Scientist: The target is an RNA polymerase sigma-70 region 2 domain-containing protein from an unclassified Pedobacter.

Target sequence: MLSYNRYSDNELANLLTKDDHAAYTEIYHRYSRLLYLHAYKRLKDREQARDVVQDLFTVLWNNRSEFKLKFFMECYRYIYGKP

Starting binder: NSKLNFPKVSKKAKEELEKALREAIEEKKDEILAIIEEYKGEEFQAKVRILNLLYAEVKKRLPDLDDEDDEDYLEYIIDEVIDEILASQ

Backbone model:
């Protein structure tokens, strides 16, 4: 079993562009908790916050061939942005 | 600045989570500082790593923690502390 937790974000991004589902799972493990929390702070609703995070990662997977850390940071800014 | 109220988290649970978090921060102090230095100018990356580090350390200290409201409170106070730590840099 490869140790995906030792890969850098850039290495995971490269693997993700090659349909590597384990890289996708590791990115989720790294970022989902903070993304959930910030959605929860804005929405004040656990289920809606979970849906937002799920939608972000669905978009990430669907656009994985063009994934860049910059794009992921844009999604993060969307969650932090003003309503 | 909207402060969340966690009415389903008992006063005792809040105190236990806060204590475990203080202990986790002290235990991981050097690692937190190393993350801040490594990700200087990359606040989001630093927050992600410190949040995950502290969450894991608190869970190690409180292995029976499984209530969703307690988990949400824990994540909330970790985020507040990280913001304080980063602001002091």
């Amino acid at each position: 079993m490869l140790s995906y937790n030792r890969y850098s974000d850039n290495e995971l991004a490269n693997l993700l562009t090659k349909d590597d589902h384990a890289a996708y799972t590791e990115i989720y493990h790294r970022y989902s908790r903070l993304l959930y929390l910030h959605a929860y702070k804005r929405l004040k609703d656990r289920e809606q916050a979970r849906d937002v995070v799920q939608d972000l990662f669905t978009v990430l997977w669907n656009n994985r061939s063009e994934f860049k850390l910059k794009f992921f940071m844009e999604c993060y800014r969307y969650i932090y942005g003003k309503p | 600045n909207s402060k969340l109220n966690f009415p389903k988290v008992s006063k005792k649970a809040k105190e236990e989570l806060e204590k475990a978090l203080r202990e986790a921060i002290e235990e991981k102090k050097d690692e937190i500082l190393a993350i801040i230095e490594e990700y200087k100018g990359e606040e989001f990356q630093a927050k992600v790593r410190i949040l995950n580090l502290l969450y894991a350390e608190v869970k190690k200290r409180l292995p029976d923690l499984d209530d969703e409201d307690d988990e949400d409170y824990l994540e909330y106070i970790i985020d507040e502390v990280i913001d304080e730590i980063l602001a002091s840099q």

All structures and binding effects here are computed predictions, not experimental results.

Binder S2 hydrogen-bonds to target K44, Y55 rests against target R33, and E80 has no steady partner. Should S2N+Y55L+E80K be avoided?

Colleague: Yes, predicted binding drops sharply. No reliable pose emerges, so the contacts cannot tell us why.

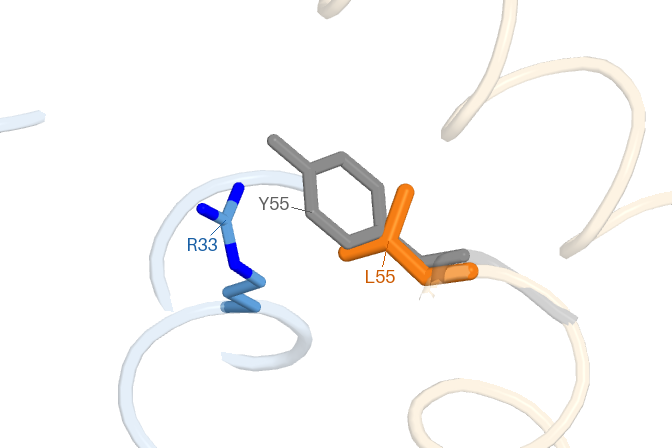
Y55L beside target R33, with the old side chain gray, the new one orange and target residues blue. The close-ups each come from a single predicted structure, whose polar contacts are dashed; the text counts only contacts that most of the models share.

Scientist: Consider S2G+F44P+K47F+N52L. Binder S2 bonds to target K44, F44 sits among target Y31, L34, M73 and Y76, K47 touches target L34, and N52 hydrogen-bonds to target R33 and the R30 backbone. Does recognition improve?

Colleague: No, it is predicted to worsen greatly, leaving the pose uncertain. Proline may disrupt the binder's second helix while removing a well-packed ring.

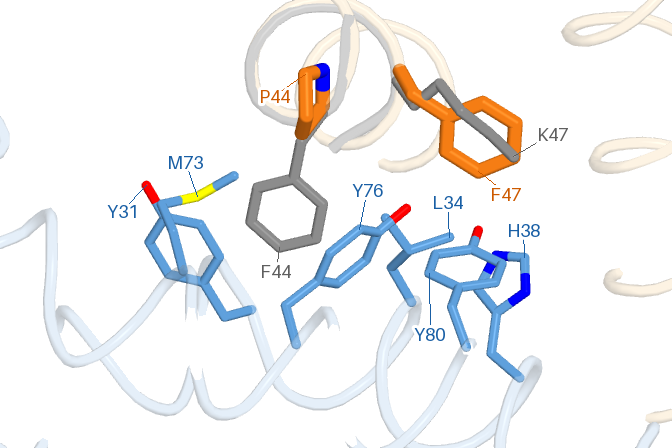
F44P and K47F, overlaid on the earlier pose, near target Y31, L34, M73 and Y76.

Scientist: Binder F44 fills that hydrophobic patch, E68 pairs with target R46 and R50, and D72 meets target Y36, Y40 and R46. After F44V+E68W+D72V, is binding more or less avid?

Colleague: Much less avid, the predictions suggest. Valine 44 reaches only target Y76, and both acids' salt bridges vanish. Either loss could matter.

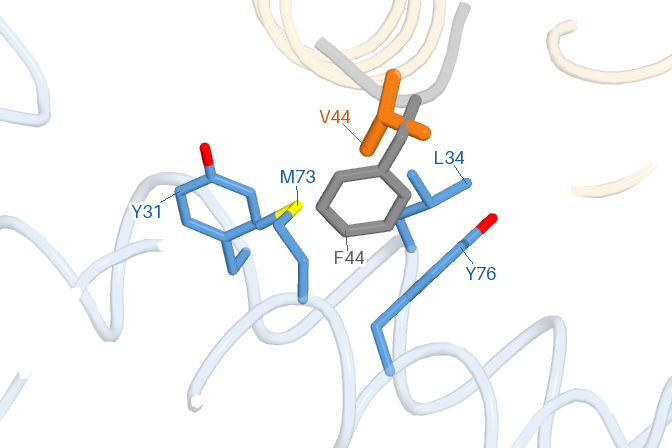
F44V with target Y31, L34, M73 and Y76.

Scientist: In the binder's opening loop, S2 bonds to target K44, L4 touches target Y40, K41 and K44, and F6 touches target Y40. Does binding survive S2T+L4F+F6Y intact?

Colleague: No, modelled binding weakens. T2 loses the bond, F4 keeps only target K41, and Y6 grazes target Y40. The bulkier residues may fit less snugly.

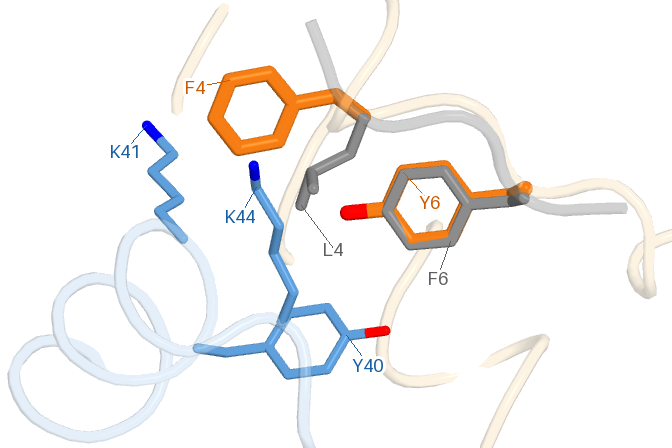
L4F and F6Y near target Y40, K41 and K44.

Scientist: Binder K47 touches target L34, R49 pairs with target D9 near the like-charged R30, and Y55 lies on target R33. Would you expect K47R+R49K+Y55E to destabilise the complex?

Colleague: Yes, severely, by prediction. Two swaps preserve charge, yet no convincing pose remains, and the cause is unclear.

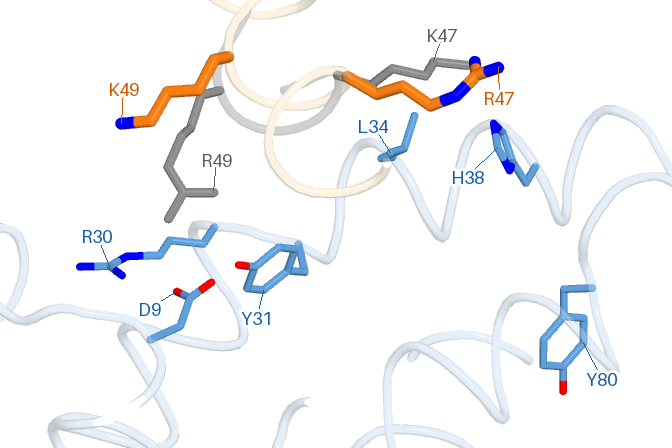
K47R and R49K near target D9, R30 and L34.

Scientist: Binder F44 occupies its patch, N52 bonds to target R30 and R33, and E75 pairs with target R33. Is binding enhanced by F44H+N52H+E75D?

Colleague: No, computed binding is greatly diminished. D75 keeps the salt bridge, but H52 loses target R33, and H44 loses target Y31 and L34. Histidine is probably too polar for that patch.

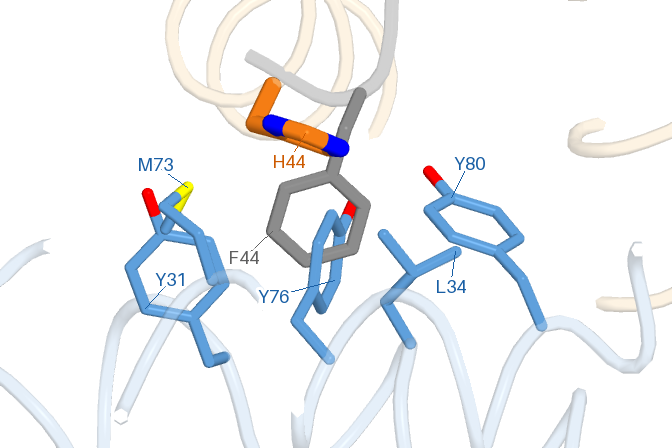
F44H among target Y31, L34, M73 and Y76.

Scientist: Should K47N+Y55H+D72H be avoided? Binder K47 contacts target L34, Y55 contacts target R33, and D72 bonds to target Y36 and R46.

Colleague: Yes, predicted binding falls steeply, with no dependable pose. Removing the acid beside target R46 may contribute.

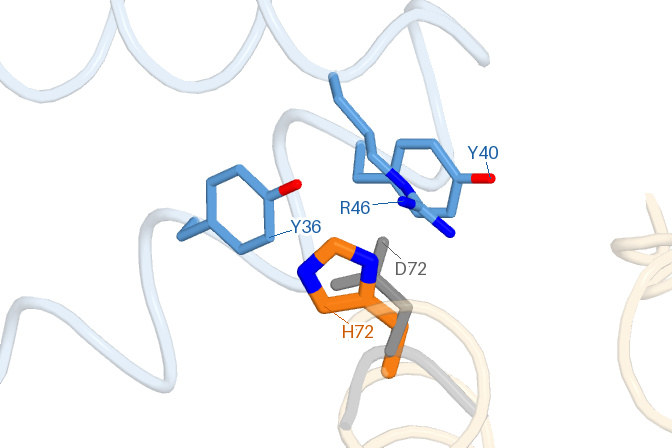
D72H near target Y36, Y40 and R46.

Scientist: Does F44V+R49Q+D72E+Y76F improve recognition? Binder F44 fills the hydrophobic patch, while R49, D72 and Y76 meet target D9, R46 and K41, respectively.

Colleague: No, modelled recognition is far poorer and the pose unresolved. Shrinking F44 is again a suspect, though not tested alone.

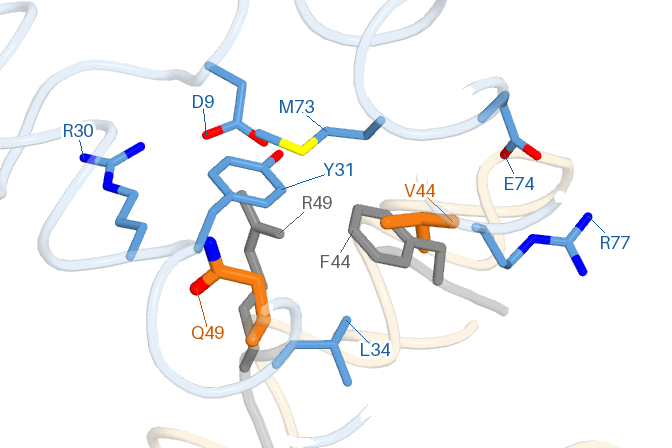
F44V and R49Q near target D9, Y31, L34 and M73.

Scientist: Binder Q45 hydrogen-bonds to target Y31 and E75 pairs with target R33, while K8 and E71 lack steady partners. After K8G+Q45W+E71I+E75M, is binding more or less avid?

Colleague: More avid, according to the prediction, making this the best design so far. W45 lies against target Y31 and L69, and M75 against target R33 and L37. The added nonpolar contact may outweigh the lost polar bonds.

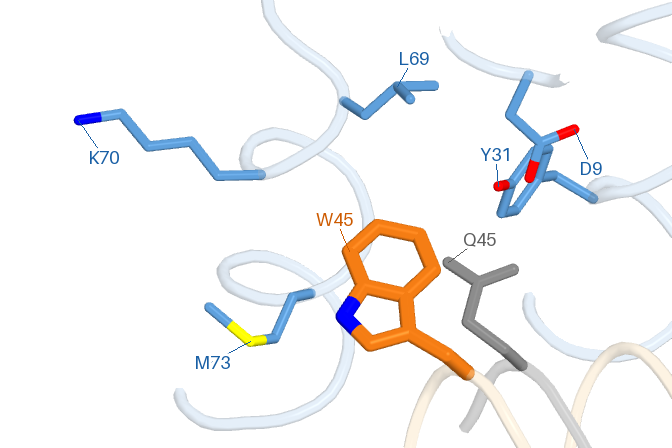
Q45W near target Y31 and L69.

Scientist: In that design, W45 touches target Y31 and L69, R49 has no steady partner, and Y55 touches target R33. Does binding survive W45Q+R49H+Y55L intact?

Colleague: Yes, and it is predicted to improve, so these mutations carry forward. The restored Q45 keeps tryptophan's neighbours, and both it and H49 hydrogen-bond to target D9, which may explain the gain. L55 only brushes target R33. Since Y55L also appeared in the first variant, its companions evidently matter.

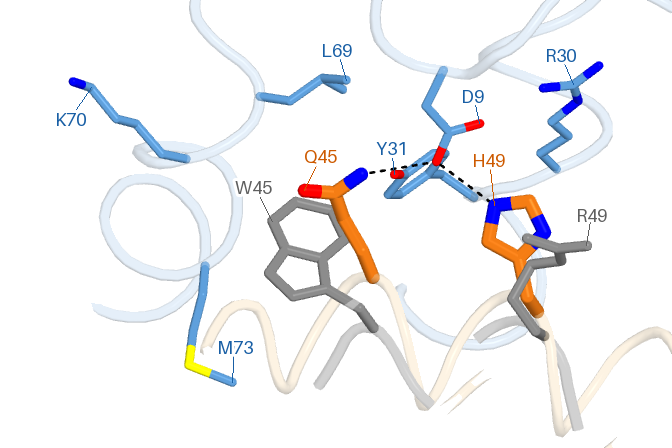
W45Q and R49H near target D9, Y31 and L69.

Scientist: Binder S2 now grazes target K41 and K44, F44 and V48 both cover target Y31 and L34, and E68 pairs with target R46 and R50. Would S2Q+F44Y+V48A+E68D destabilise the complex?

Colleague: No, predicted stability stays about the same, and the variant is set aside. Y44 shifts to target M73 and R77 and bonds to the target's K82 backbone. A48 still touches target Y31 and L34, and D68 retains target R50. A large ring and an acid may suffice at 44 and 68.

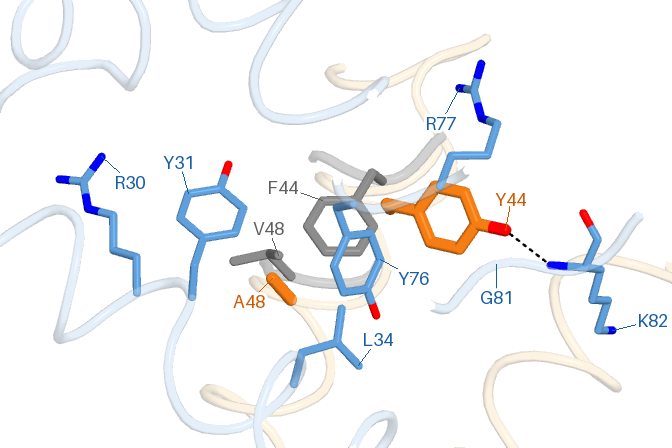
F44Y and V48A near target Y31, L34, R77 and K82.

Scientist: Binder Q45 meets target D9, Y31 and L69, L51 rests on target R33 and L34, and E68 has its arginine partners. Is binding enhanced by Q45W+L51I+E68R?

Colleague: No, computed binding is much diminished. W45 keeps only target Y31, I51 loses steady contact, and R68 faces target R46 and R50. Charge repulsion is a likely contributor, whereas W45 has already appeared in an improved design.

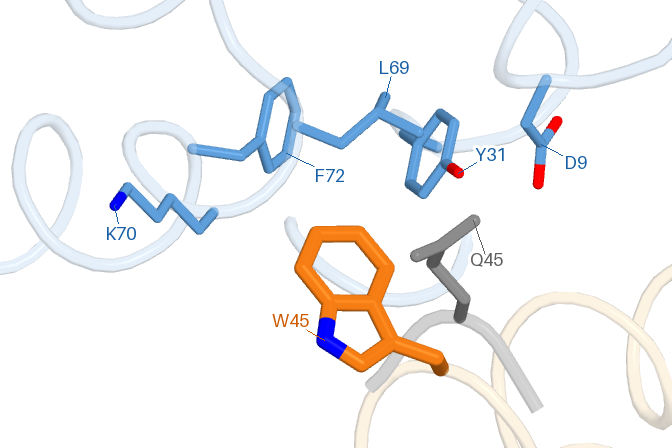
Q45W near target D9, Y31 and L69.

Scientist: Binder E42 grazes target K70, L55 grazes target R33, and D69 pairs with target R46. Should E42Y+L55E+D69E be avoided?

Colleague: Yes, predicted binding drops. E69 keeps its salt bridge and E55 gains one to target R33, but binder L51 and N52 lose that arginine, and Q45 loses target D9. The new pairing may come at its neighbours' expense.

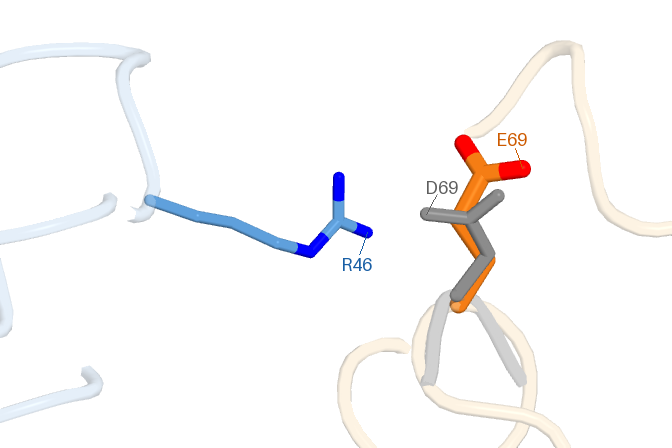
D69E beside target R46.

Scientist: Binder N52 bonds to target R30 and R33, M75 touches target R33, Y36 and L37, and D79 meets target L37, H38 and K41. Does N52G+M75L+D79E improve recognition?

Colleague: No, modelled recognition is essentially unaffected, so we keep the best design so far. G52 loses its bonds and L75 loses target R33, while E79 adds contact with target L34. These may offset each other, or N52's bonds may be dispensable.

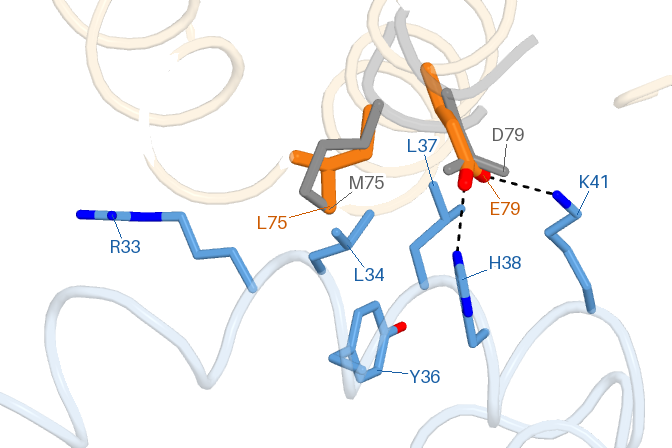
D79E and M75L near target R33, L37, H38 and K41.

Scientist: Binder S2 skims target K41 and K44, E27 has no steady partner, and Y76 leans on target K41. After S2N+E27A+Y76Q, is binding more or less avid?

Colleague: More avid, the model suggests, and this becomes the best design so far. Q76 makes only slight contact, but N2 settles against target K41, and binder K3 gains a backbone hydrogen bond to target K44. A better-seated loop may be responsible, though no mutation is isolated.

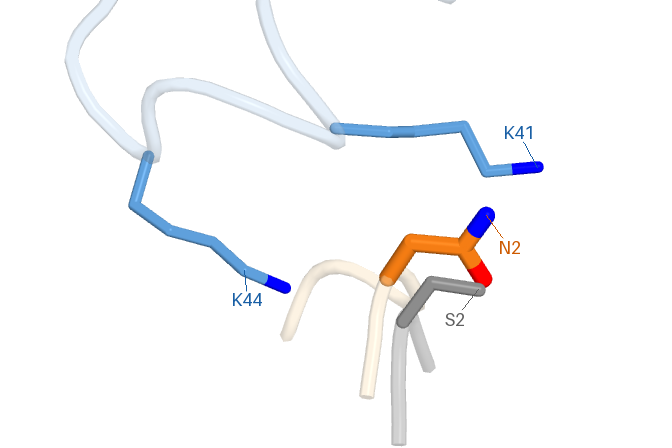
S2N near target K41 and K44.

Scientist: Binder K3 makes that backbone bond, L4 touches target Y40 and K41, and M75 spans target R33, Y36 and L37. Does binding survive K3R+L4I+M75L intact?

Colleague: Yes, predicted binding is about unchanged, and the variant is not adopted. R3 and I4 preserve those contacts, while L75 loses only target R33. Similar side chains seem tolerated here.

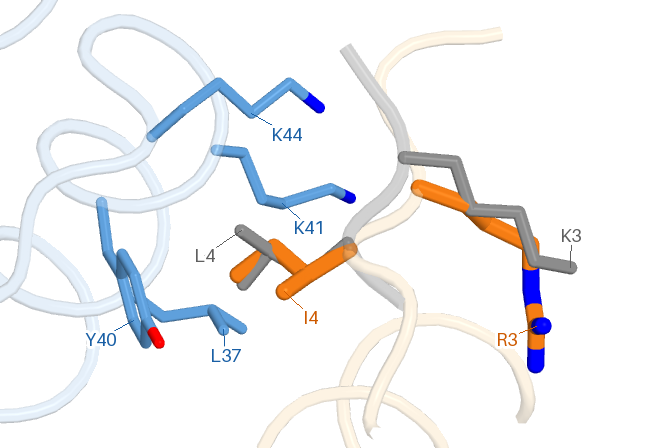
L4I and K3R near target Y40, K41 and K44.

Scientist: Which design is best overall?

Colleague: The one carrying S2N+K8G+E27A+R49H+Y55L+E71I+E75M+Y76Q. It is predicted to bind far better than the start, with a confidently modelled interface.

Final binder: NNKLNFPGVSKKAKEELEKALREAIEAKKDEILAIIEEYKGEEFQAKVHILNLLLAEVKKRLPDLDDEDDIDYLMQIIDEVIDEILASQ

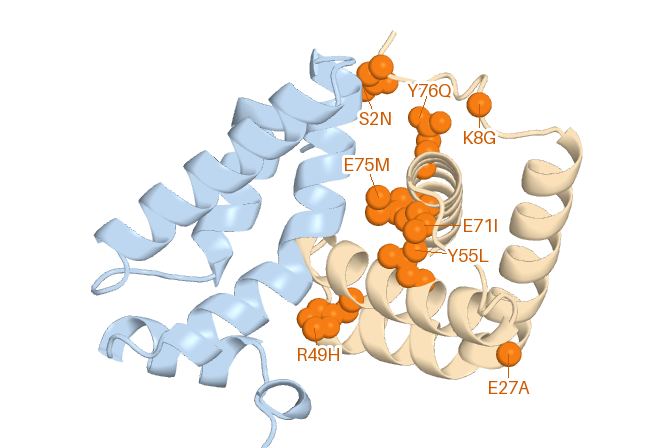
The final complex, with the target pale blue, the binder pale orange and side chains that differ from the start as orange spheres.

Scientist: What does this target want from a binder?

Colleague: The predictions favor a large aromatic at binder 44, with nonpolar V48 and L51 helping to cover target Y31 and L34. They favor hydrogen-bonding Q45 and H49 toward target D9, and methionine or leucine at binder 75 against target Y36 and L37. Acids at binder 68, 69 and 72 complement target R46 and R50, and another at 79 suits target K41. An aliphatic residue at binder 4 holds the loop against target Y40 and K41.

They disfavor variants with proline, valine or histidine at binder 44, a nonacidic residue at 68, glutamate at 55, or any tested replacement of K47 or D72. Every mutation came with others, so these preferences remain inferences.